# Substitutions in a minibinder against a BamD-like lipoprotein domain

The target is an outer membrane lipoprotein BamD-like domain-containing protein from Bacteroidota, and the sequence used may cover only one of its domains.

Target sequence: MKIKQNNIKWSILLLVIIATNYSCQPEHHPKQDKISQISQTESILYKAKEGVINKKEAANMIHLYVDFADTYPKDSISPYYLFKAADVSVNTFHSDESIALFNKLLKDYPDFEKAPHALFLKAFTYENYLHQLDSAEVSYQLFLAKYPNHAFANDAKISLDNLGKTPEEIIEGFNKK

Starting 70-residue minibinder: SEKKERALKLIELIIEHFPDSKEIVKKFYDDYEENNSGYYISFEEFEFYMGKYSEEFKLVFRKLIELINS

Backbone model:
């Protein structure tokens, strides 16, 4: 069974726009139009090739997620779209812009359900993509201070304890277990 | 390639040290071989499939995915 077939489970379903022909004014559903465009673009991105992300489509997807969150900052879906934007960015571009998306999410939506996940990914990005070990250390330490009882607390601790090691070095260290 | 060779050796090490993960690592390996161009898994998908495994396994497996996608 292919792991990548389950990408669709996290996709946001398109809300159906209800149009009525009884109004004299034009039908205008700008939020639903953006949601429809997002859903269509998600389908293109995840259908293109399993495990291969087209950078042009990824950039478009990130733009649409961020645009929605900027346009409708109080909508409950907006922090979810920002999280998806950051996740796509990390997996595609591996850059300081990815960090900026995590920071925007954590600043604008500090109570977001996945704020701990965003902080964990920020730390991981610093360590593994950007090789900024001091920033990674601070971010993992912040995770443990803010979310000591989160399901990822042990993941953050083991990441911090093994900071800067290659995966081969980490496996060799497990002999103490 | 050098990256692919390292990734395959790392997969063998992971299976040796985490034998309960053999099935999920094998599925990943089969997908990687079929695709030969990298592998995307969202953070949410990773936790859905891998969350039941030890933190030690998840740590090294995330680094394997990163190696492949670098």
């Amino acid at each position: 069974m292919k792991i990548k077939q389950n990408n669709i489970k996290w996709s946001i379903l398109l809300l159906v726009i209800i149009a009525t022909n009884y109004s004299c004014q034009p039908e205008h559903h700008p939020k639903q139009d953006k949601i429809s465009q997002i859903s269509q673009t998600e389908s293109i991105l995840y259908k293109a090739k399993e495990g291969v992300i087209n950078k042009k489509e990824a950039a478009n997807m990130i733009h649409l997620y961020v645009d929605f969150a900027d346009t409708y900052p109080k909508d409950s879906i907006s922090p979810y779209y920002l999280f998806k934007a950051a996740d796509v960015s990390v997996n595609t571009f591996h850059s300081d812009e990815s960090i900026a998306l995590f920071n925007k999410l954590l600043k604008d939506y500090p109570d977001f359900e996945k704020a701990p996940h965003a902080l964990f990914l920020k730390a991981f990005t610093y360590e593994n993509y950007l090789h900024q070990l001091d920033s990674a250390e601070v971010s993992y330490q912040l995770f443990l201070a803010k979310y000591p009882n989160h399901a990822f607390a042990n993941d953050a601790k083991i990441s911090l304890d093994n900071l800067g090691k290659t995966p081969e070095e980490i496996i060799e260290g497990f002999n103490k277990k | 390639s050098e990256k692919k060779e390292r990734a395959l050796k790392l997969i063998e090490l992971i299976i040796e040290h985490f034998p309960d993960s053999k099935e999920i690592v094998k599925k990943f390996y089969d997908d990687y071989e079929e695709n030969n161009s990298g592998y995307y898994i969202s953070f949410e998908e990773f936790e859905f499939y891998m969350g039941k495994y030890s933190e030690e396994f998840k740590l090294v497996f995330r680094k394997l995915i990163e190696l492949i996608n670098s």

The site is mostly helical, running from target Y46 and the loop after it, past F120, F124 and E127, to D155 and the P167–F174 stretch. All structures and effects described here come from computational prediction of the interface, not from measurement. Each variant is built on and compared with the best design so far, the template. Substituted positions are the binder's, and the residues they contact are the target's.

## K to H at position 63

K63, in helix 4, forms a salt bridge with target E127, hydrogen-bonds to N128 and packs against P167 and I170. Predicted affinity decreases relative to the template. H63 retains only N128 and P167, probably because a shorter, mostly neutral side chain cannot sustain the ion pair.

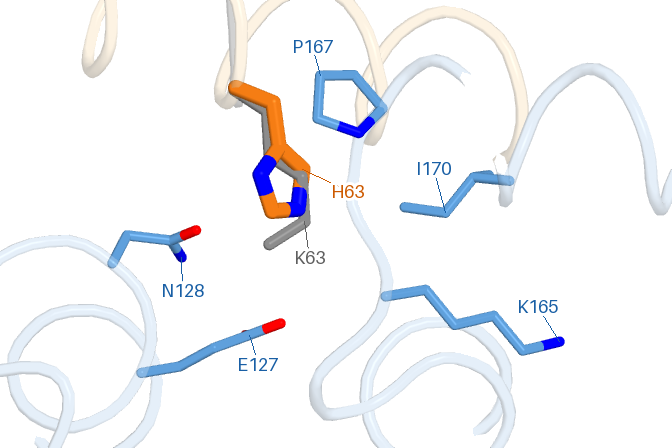
K to H at position 63 near target E127, N128 and P167, with the old side chain gray, the new one orange and target residues blue. In every panel, a dashed line is a polar contact in that particular model; the discussion ignores those that don't recur across predictions.

## Y to F at position 39, F to E at 43, E to G at 47

Loop residue Y39 contacts target I3, K4 and G51. In helix 3, F43 lies against F83, H117, F120, L121 and F152, and E47 against F152. The modelled interaction is essentially unaffected. The pose shifts: F39 only grazes G51, G47 has no stable contact, and E43 hydrogen-bonds to H117 while approaching the like-charged D87. Gains and losses may cancel.

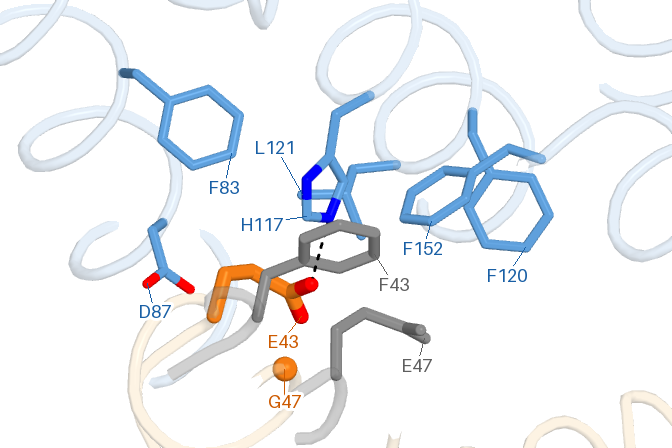
F to E at position 43 and E to G at 47, with target F83, D87, H117 and F152.

## I to S at position 24, M to Q at 50, R to V at 62

I24 has no stable target contact, M50 brushes I3, and R62 rests on F120 and F124. Per the model, binding moves neither up nor down. In a shifted pose, S24 remains uninvolved, Q50 hydrogen-bonds to D155 and the A151 backbone, and V62 touches F124 and N128. The new bonds may offset the loss of F120.

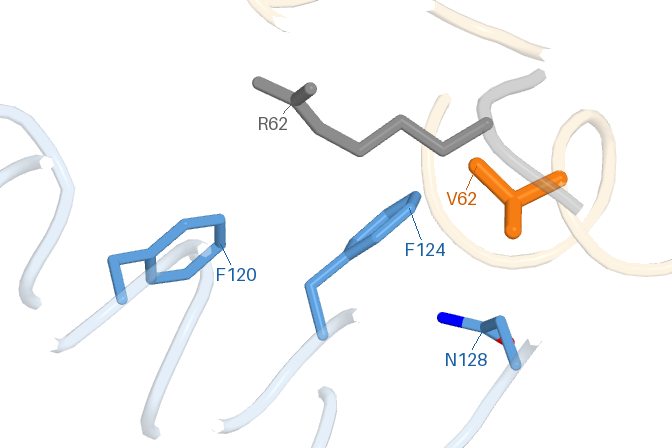
R to V at position 62, with target F120, F124 and N128.

## Y to V at position 40

Y40, in the loop, packs against target Y46, G51, I53 and N91 and hydrogen-bonds to D87 and the G51 backbone. The substitution gives a worse predicted binder. V40 reaches only N91, suggesting that it is too small to cover this patch.

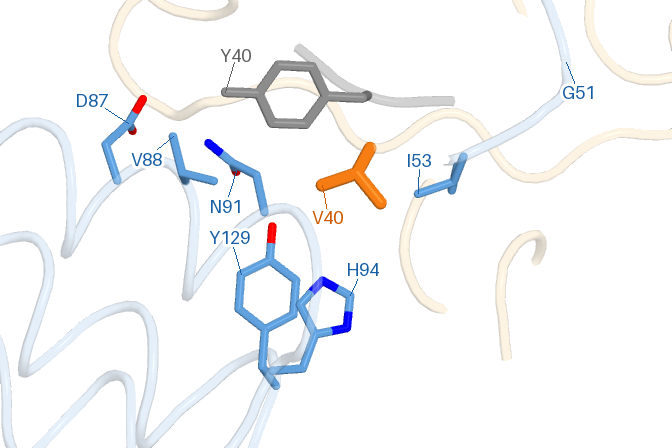
Y to V at position 40, with target G51, I53, D87 and N91.

## R to N at position 6

R6, in helix 1, forms a salt bridge with target E168. The variant is predicted to bind far worse. Position 6 loses all stable contact, and binder L10 also leaves E168, so the ion pair probably anchors this helix.

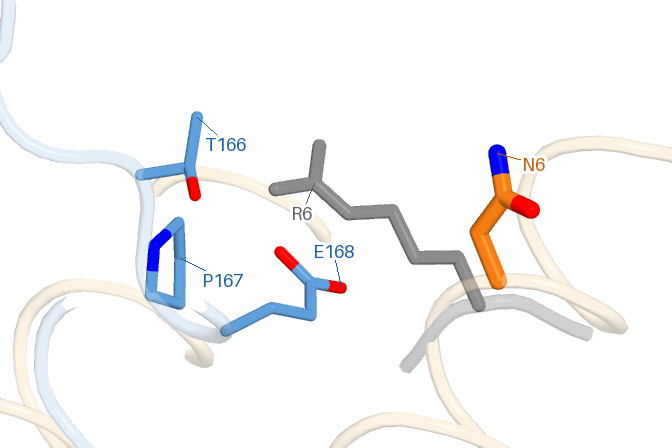
R to N at position 6, with target T166, P167 and E168.

## F to M at position 18, R to E at 62, E to Y at 66

F18 touches target F174, R62 lies on F120 and F124, and E66 hydrogen-bonds to Y129. Computed affinity falls sharply. M18 keeps F174 and Y66 packs against F124 and Y129, while E62 loses F120 and sits near D155. Repulsion between these acids may contribute, although no substitution is isolated.

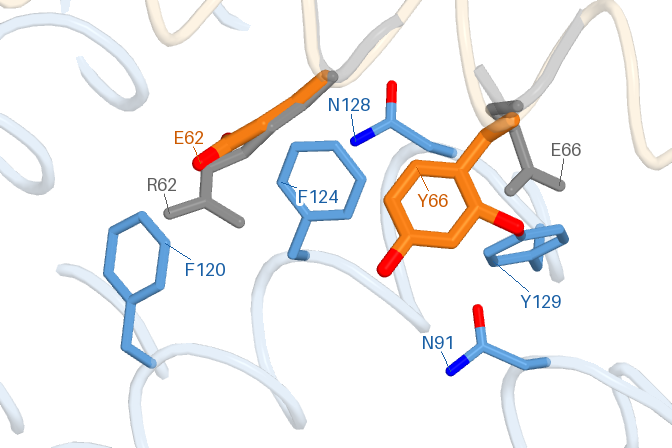
E to Y at position 66 and R to E at 62, with target F120, F124 and Y129.

## E to A at position 55

E55, in helix 4, packs against target N154 and D155, close to the latter's negative charge. The modelled interaction is favoured, and this variant becomes the template. A55 keeps both contacts and adds I158. Removing a repulsive carboxylate while retaining a small, helix-forming residue is the likely benefit.

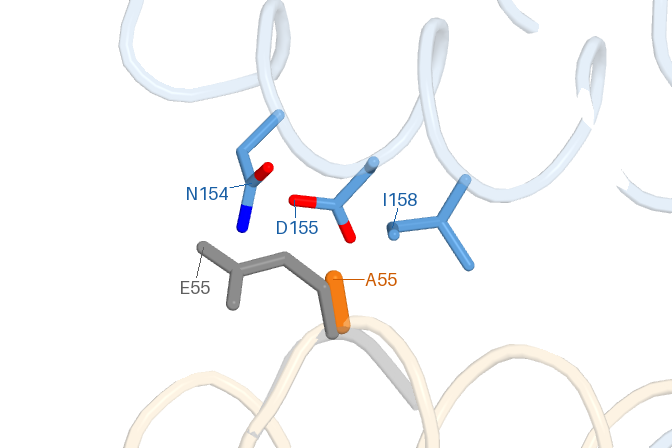
E to A at position 55, with target N154, D155 and I158.

## H to E at position 17, Y to I at 40, E to K at 66

In this template, H17 contacts target I171, F174 and N175, Y40 contacts I53 and N91, and E66 contacts N128 and Y129. Predicted binding moves upward, and all three substitutions enter the template.

The pose shifts. E17 keeps the same partners, I40 packs against Y46 and I53, and K66 retains Y129. Binder K63 gains a hydrogen bond to the K165 backbone. Isoleucine may cover the hydrophobic patch that valine missed, but credit cannot be assigned to any one change.

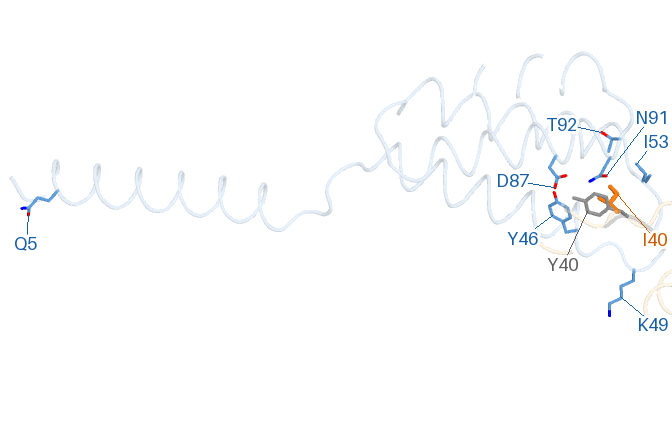
Y to I at position 40, with target Y46, I53 and N91.

## L to M at position 13

L13, in helix 1, makes only glancing contact with target E168 and I171. The model shows no real change in binding. M13 packs against both residues, apparently to little benefit, and is not retained.

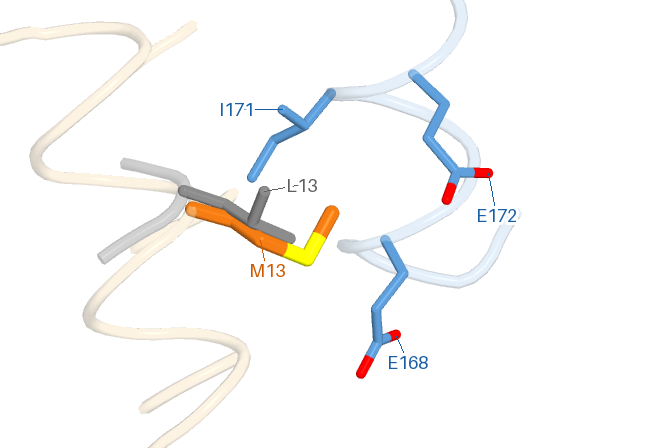
L to M at position 13, with target E168, I171 and E172.

## F to Y at position 18, E to Q at 47, K to E at 63

F18 touches target F174, E47 touches F152, and K63 holds its salt bridge with E127 and its neighbouring contacts. The binder is expected to end up binding far worse. In a shifted pose, Q47 keeps F152, Y18 only skims F174, and E63 faces the like-charged E127 without its hydrogen bonds. Charge reversal is a plausible cause, consistent with the histidine variant.

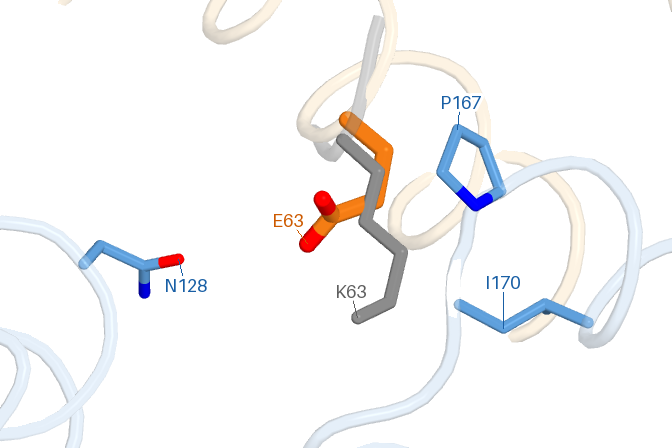
K to E at position 63, with the old binder laid onto the new pose and target N128, P167 and I170.

## L to F at position 13, E to Q at 17, R to D at 62

L13 grazes target E168 and I171, E17 contacts I171, F174 and N175, and R62 covers F120 and F124. Predicted affinity decreases greatly. The pose shifts, with F13 on I171 and F174, Q17 nearly detached and D62 on F124 alone. The bulky ring may displace position 17, and aspartate may be ill suited to a surface bearing E127 and D155.

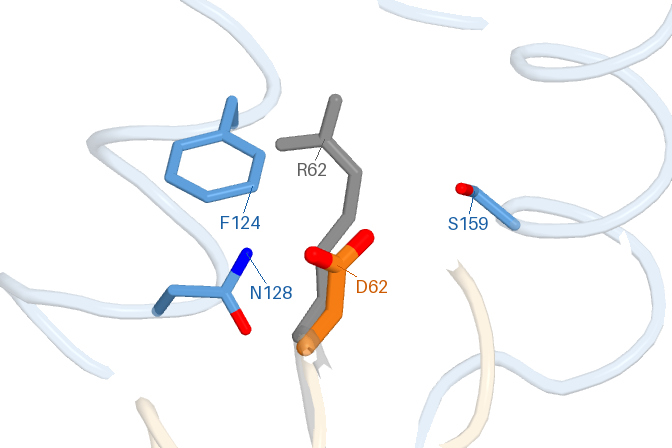
R to D at position 62, with the old binder laid onto the new pose and target F124, N128 and S159.

## G to Y at position 38, E to Y at 44, A to Y at 55

G38 lightly touches target G51 and I53, E44 lightly touches K84 and K114, and A55 fits against N154, D155 and I158. The computed interaction is strongly disfavoured. Y38 finds no stable partner, Y44 occupies F83, D87 and L121, and Y55 reaches F120 and S159. The pose shifts and binder F43 loses F83, D87 and H117, suggesting that the added bulk crowds it out.

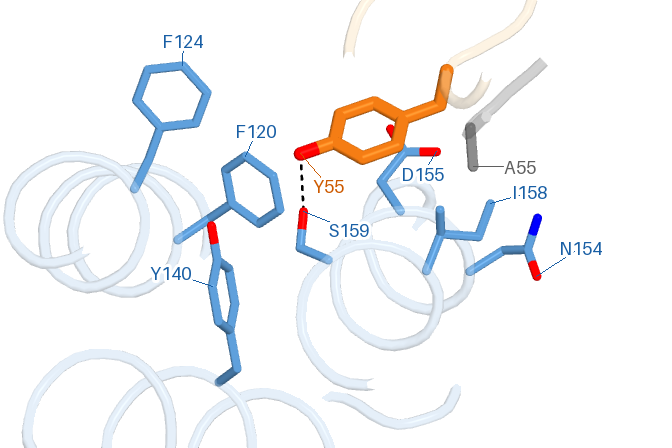
A to Y at position 55, with target F120, D155, I158 and S159.

## R to F at position 6, R to V at 62, K to L at 63

R6 pairs with target E168, R62 rests on F120 and F124, and K63 pairs with E127. Per the model, binding moves far downward. F6 merely brushes E168, V62 keeps only F124, and L63 only P167. Since V62 appeared in an earlier neutral variant, losing both salt bridges is the likelier explanation.

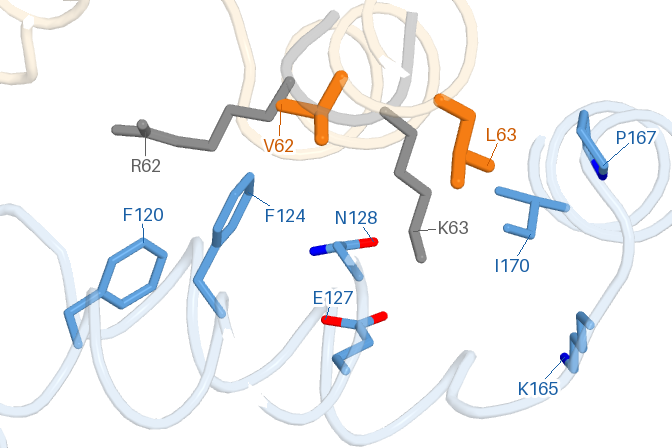
K to L at position 63 and R to V at 62, with target F120, F124, E127 and P167.

## L to Q at position 10, E to L at 17, R to Y at 62

L10 packs against target P167 and E168, E17 hydrogen-bonds to N175 beside I171 and F174, and R62 lies on F120 and F124. The result is a much worse predicted binder. In a shifted pose, Q10 trades P167 for I171, L17 keeps only F174, and Y62 only F124. Exchanging polar and nonpolar character along helix 1 may unsettle its fit.

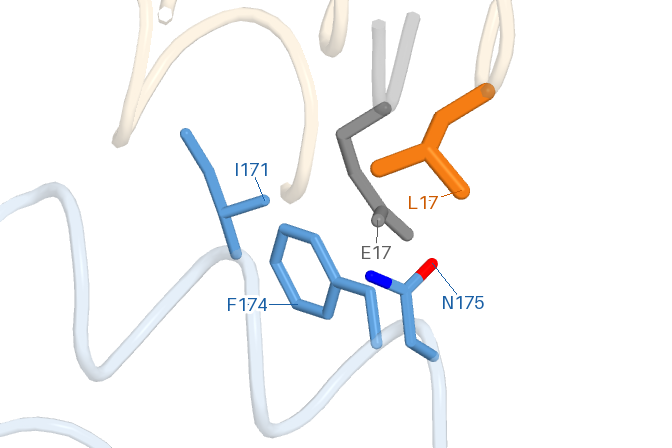
E to L at position 17, with target I171, F174 and N175.

## D to V at position 31

D31, in helix 2, has no stable target contact in this template. The variant is predicted to bind about as well as before and is not retained. V31 is equally uninvolved, which probably explains the tolerance.

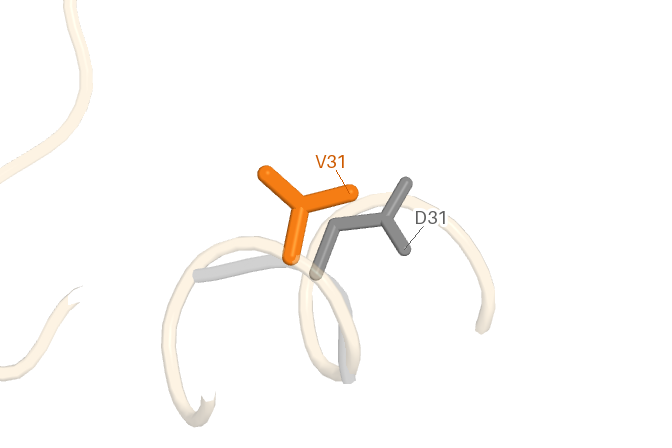
D to V at position 31, with no target residue close enough to be drawn.

## L to Y at position 10, E to H at 44, K to R at 58

L10 sits on target P167 and E168, E44 grazes K84 and K114, and K58 forms a salt bridge with D155. Modelled affinity drops steeply. Y10 contacts P167 and I171, H44 remains marginal, and R58 preserves the bridge. Binder F43, A55 and L59 each lose a contact, but these changes do not clearly explain so large a drop.

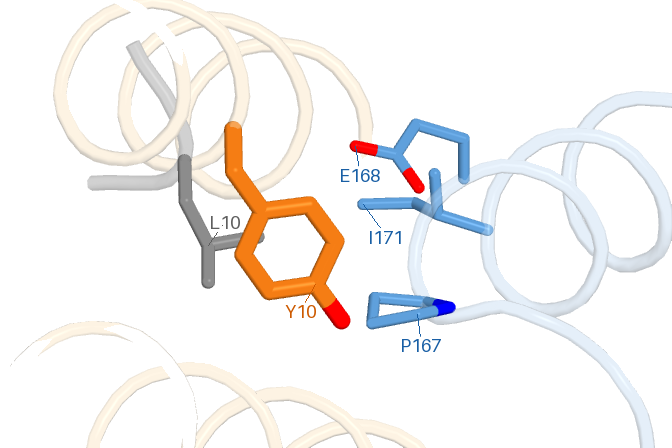
L to Y at position 10, with target P167, E168 and I171.

## Final design and the target's preferences

The best design carries H to E at position 17, Y to I at 40, E to A at 55 and E to K at 66. It is predicted, with a confidently modelled interface, to bind better than the starting design.

Final sequence: SEKKERALKLIELIIEEFPDSKEIVKKFYDDYEENNSGYIISFEEFEFYMGKYSAEFKLVFRKLIKLINS

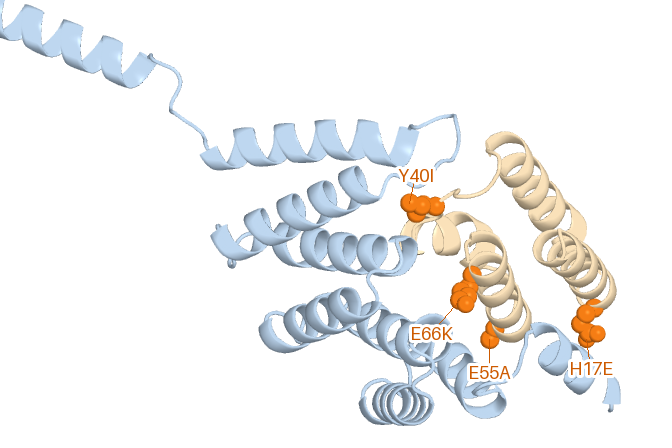
The final complex, with the target pale blue, the binder pale orange and side chains that differ from the start as orange spheres.

The predictions favour long, positively charged side chains at binder positions 6 and 63, paired with target E168 and E127, and a small, uncharged residue at 55, beside D155. Position 40 appears to need a hydrophobic residue larger than valine against Y46 and I53. Binder K58 pairs with D155, and further packing comes from L10 on P167, F18 on F174, F43 on F83 and L121, L59 and V60 on I170, and R62 on F120 and F124, although none is tested alone. At 17, a polar residue that hydrogen-bonds to N175 appears suitable.

The predictions argue against breaking the salt bridges at 6 and 63 or placing acids at 55, 62 or 63. Less certainly, because the evidence comes from combined substitutions, they disfavour aromatic bulk at 10, 13, 44 and 55.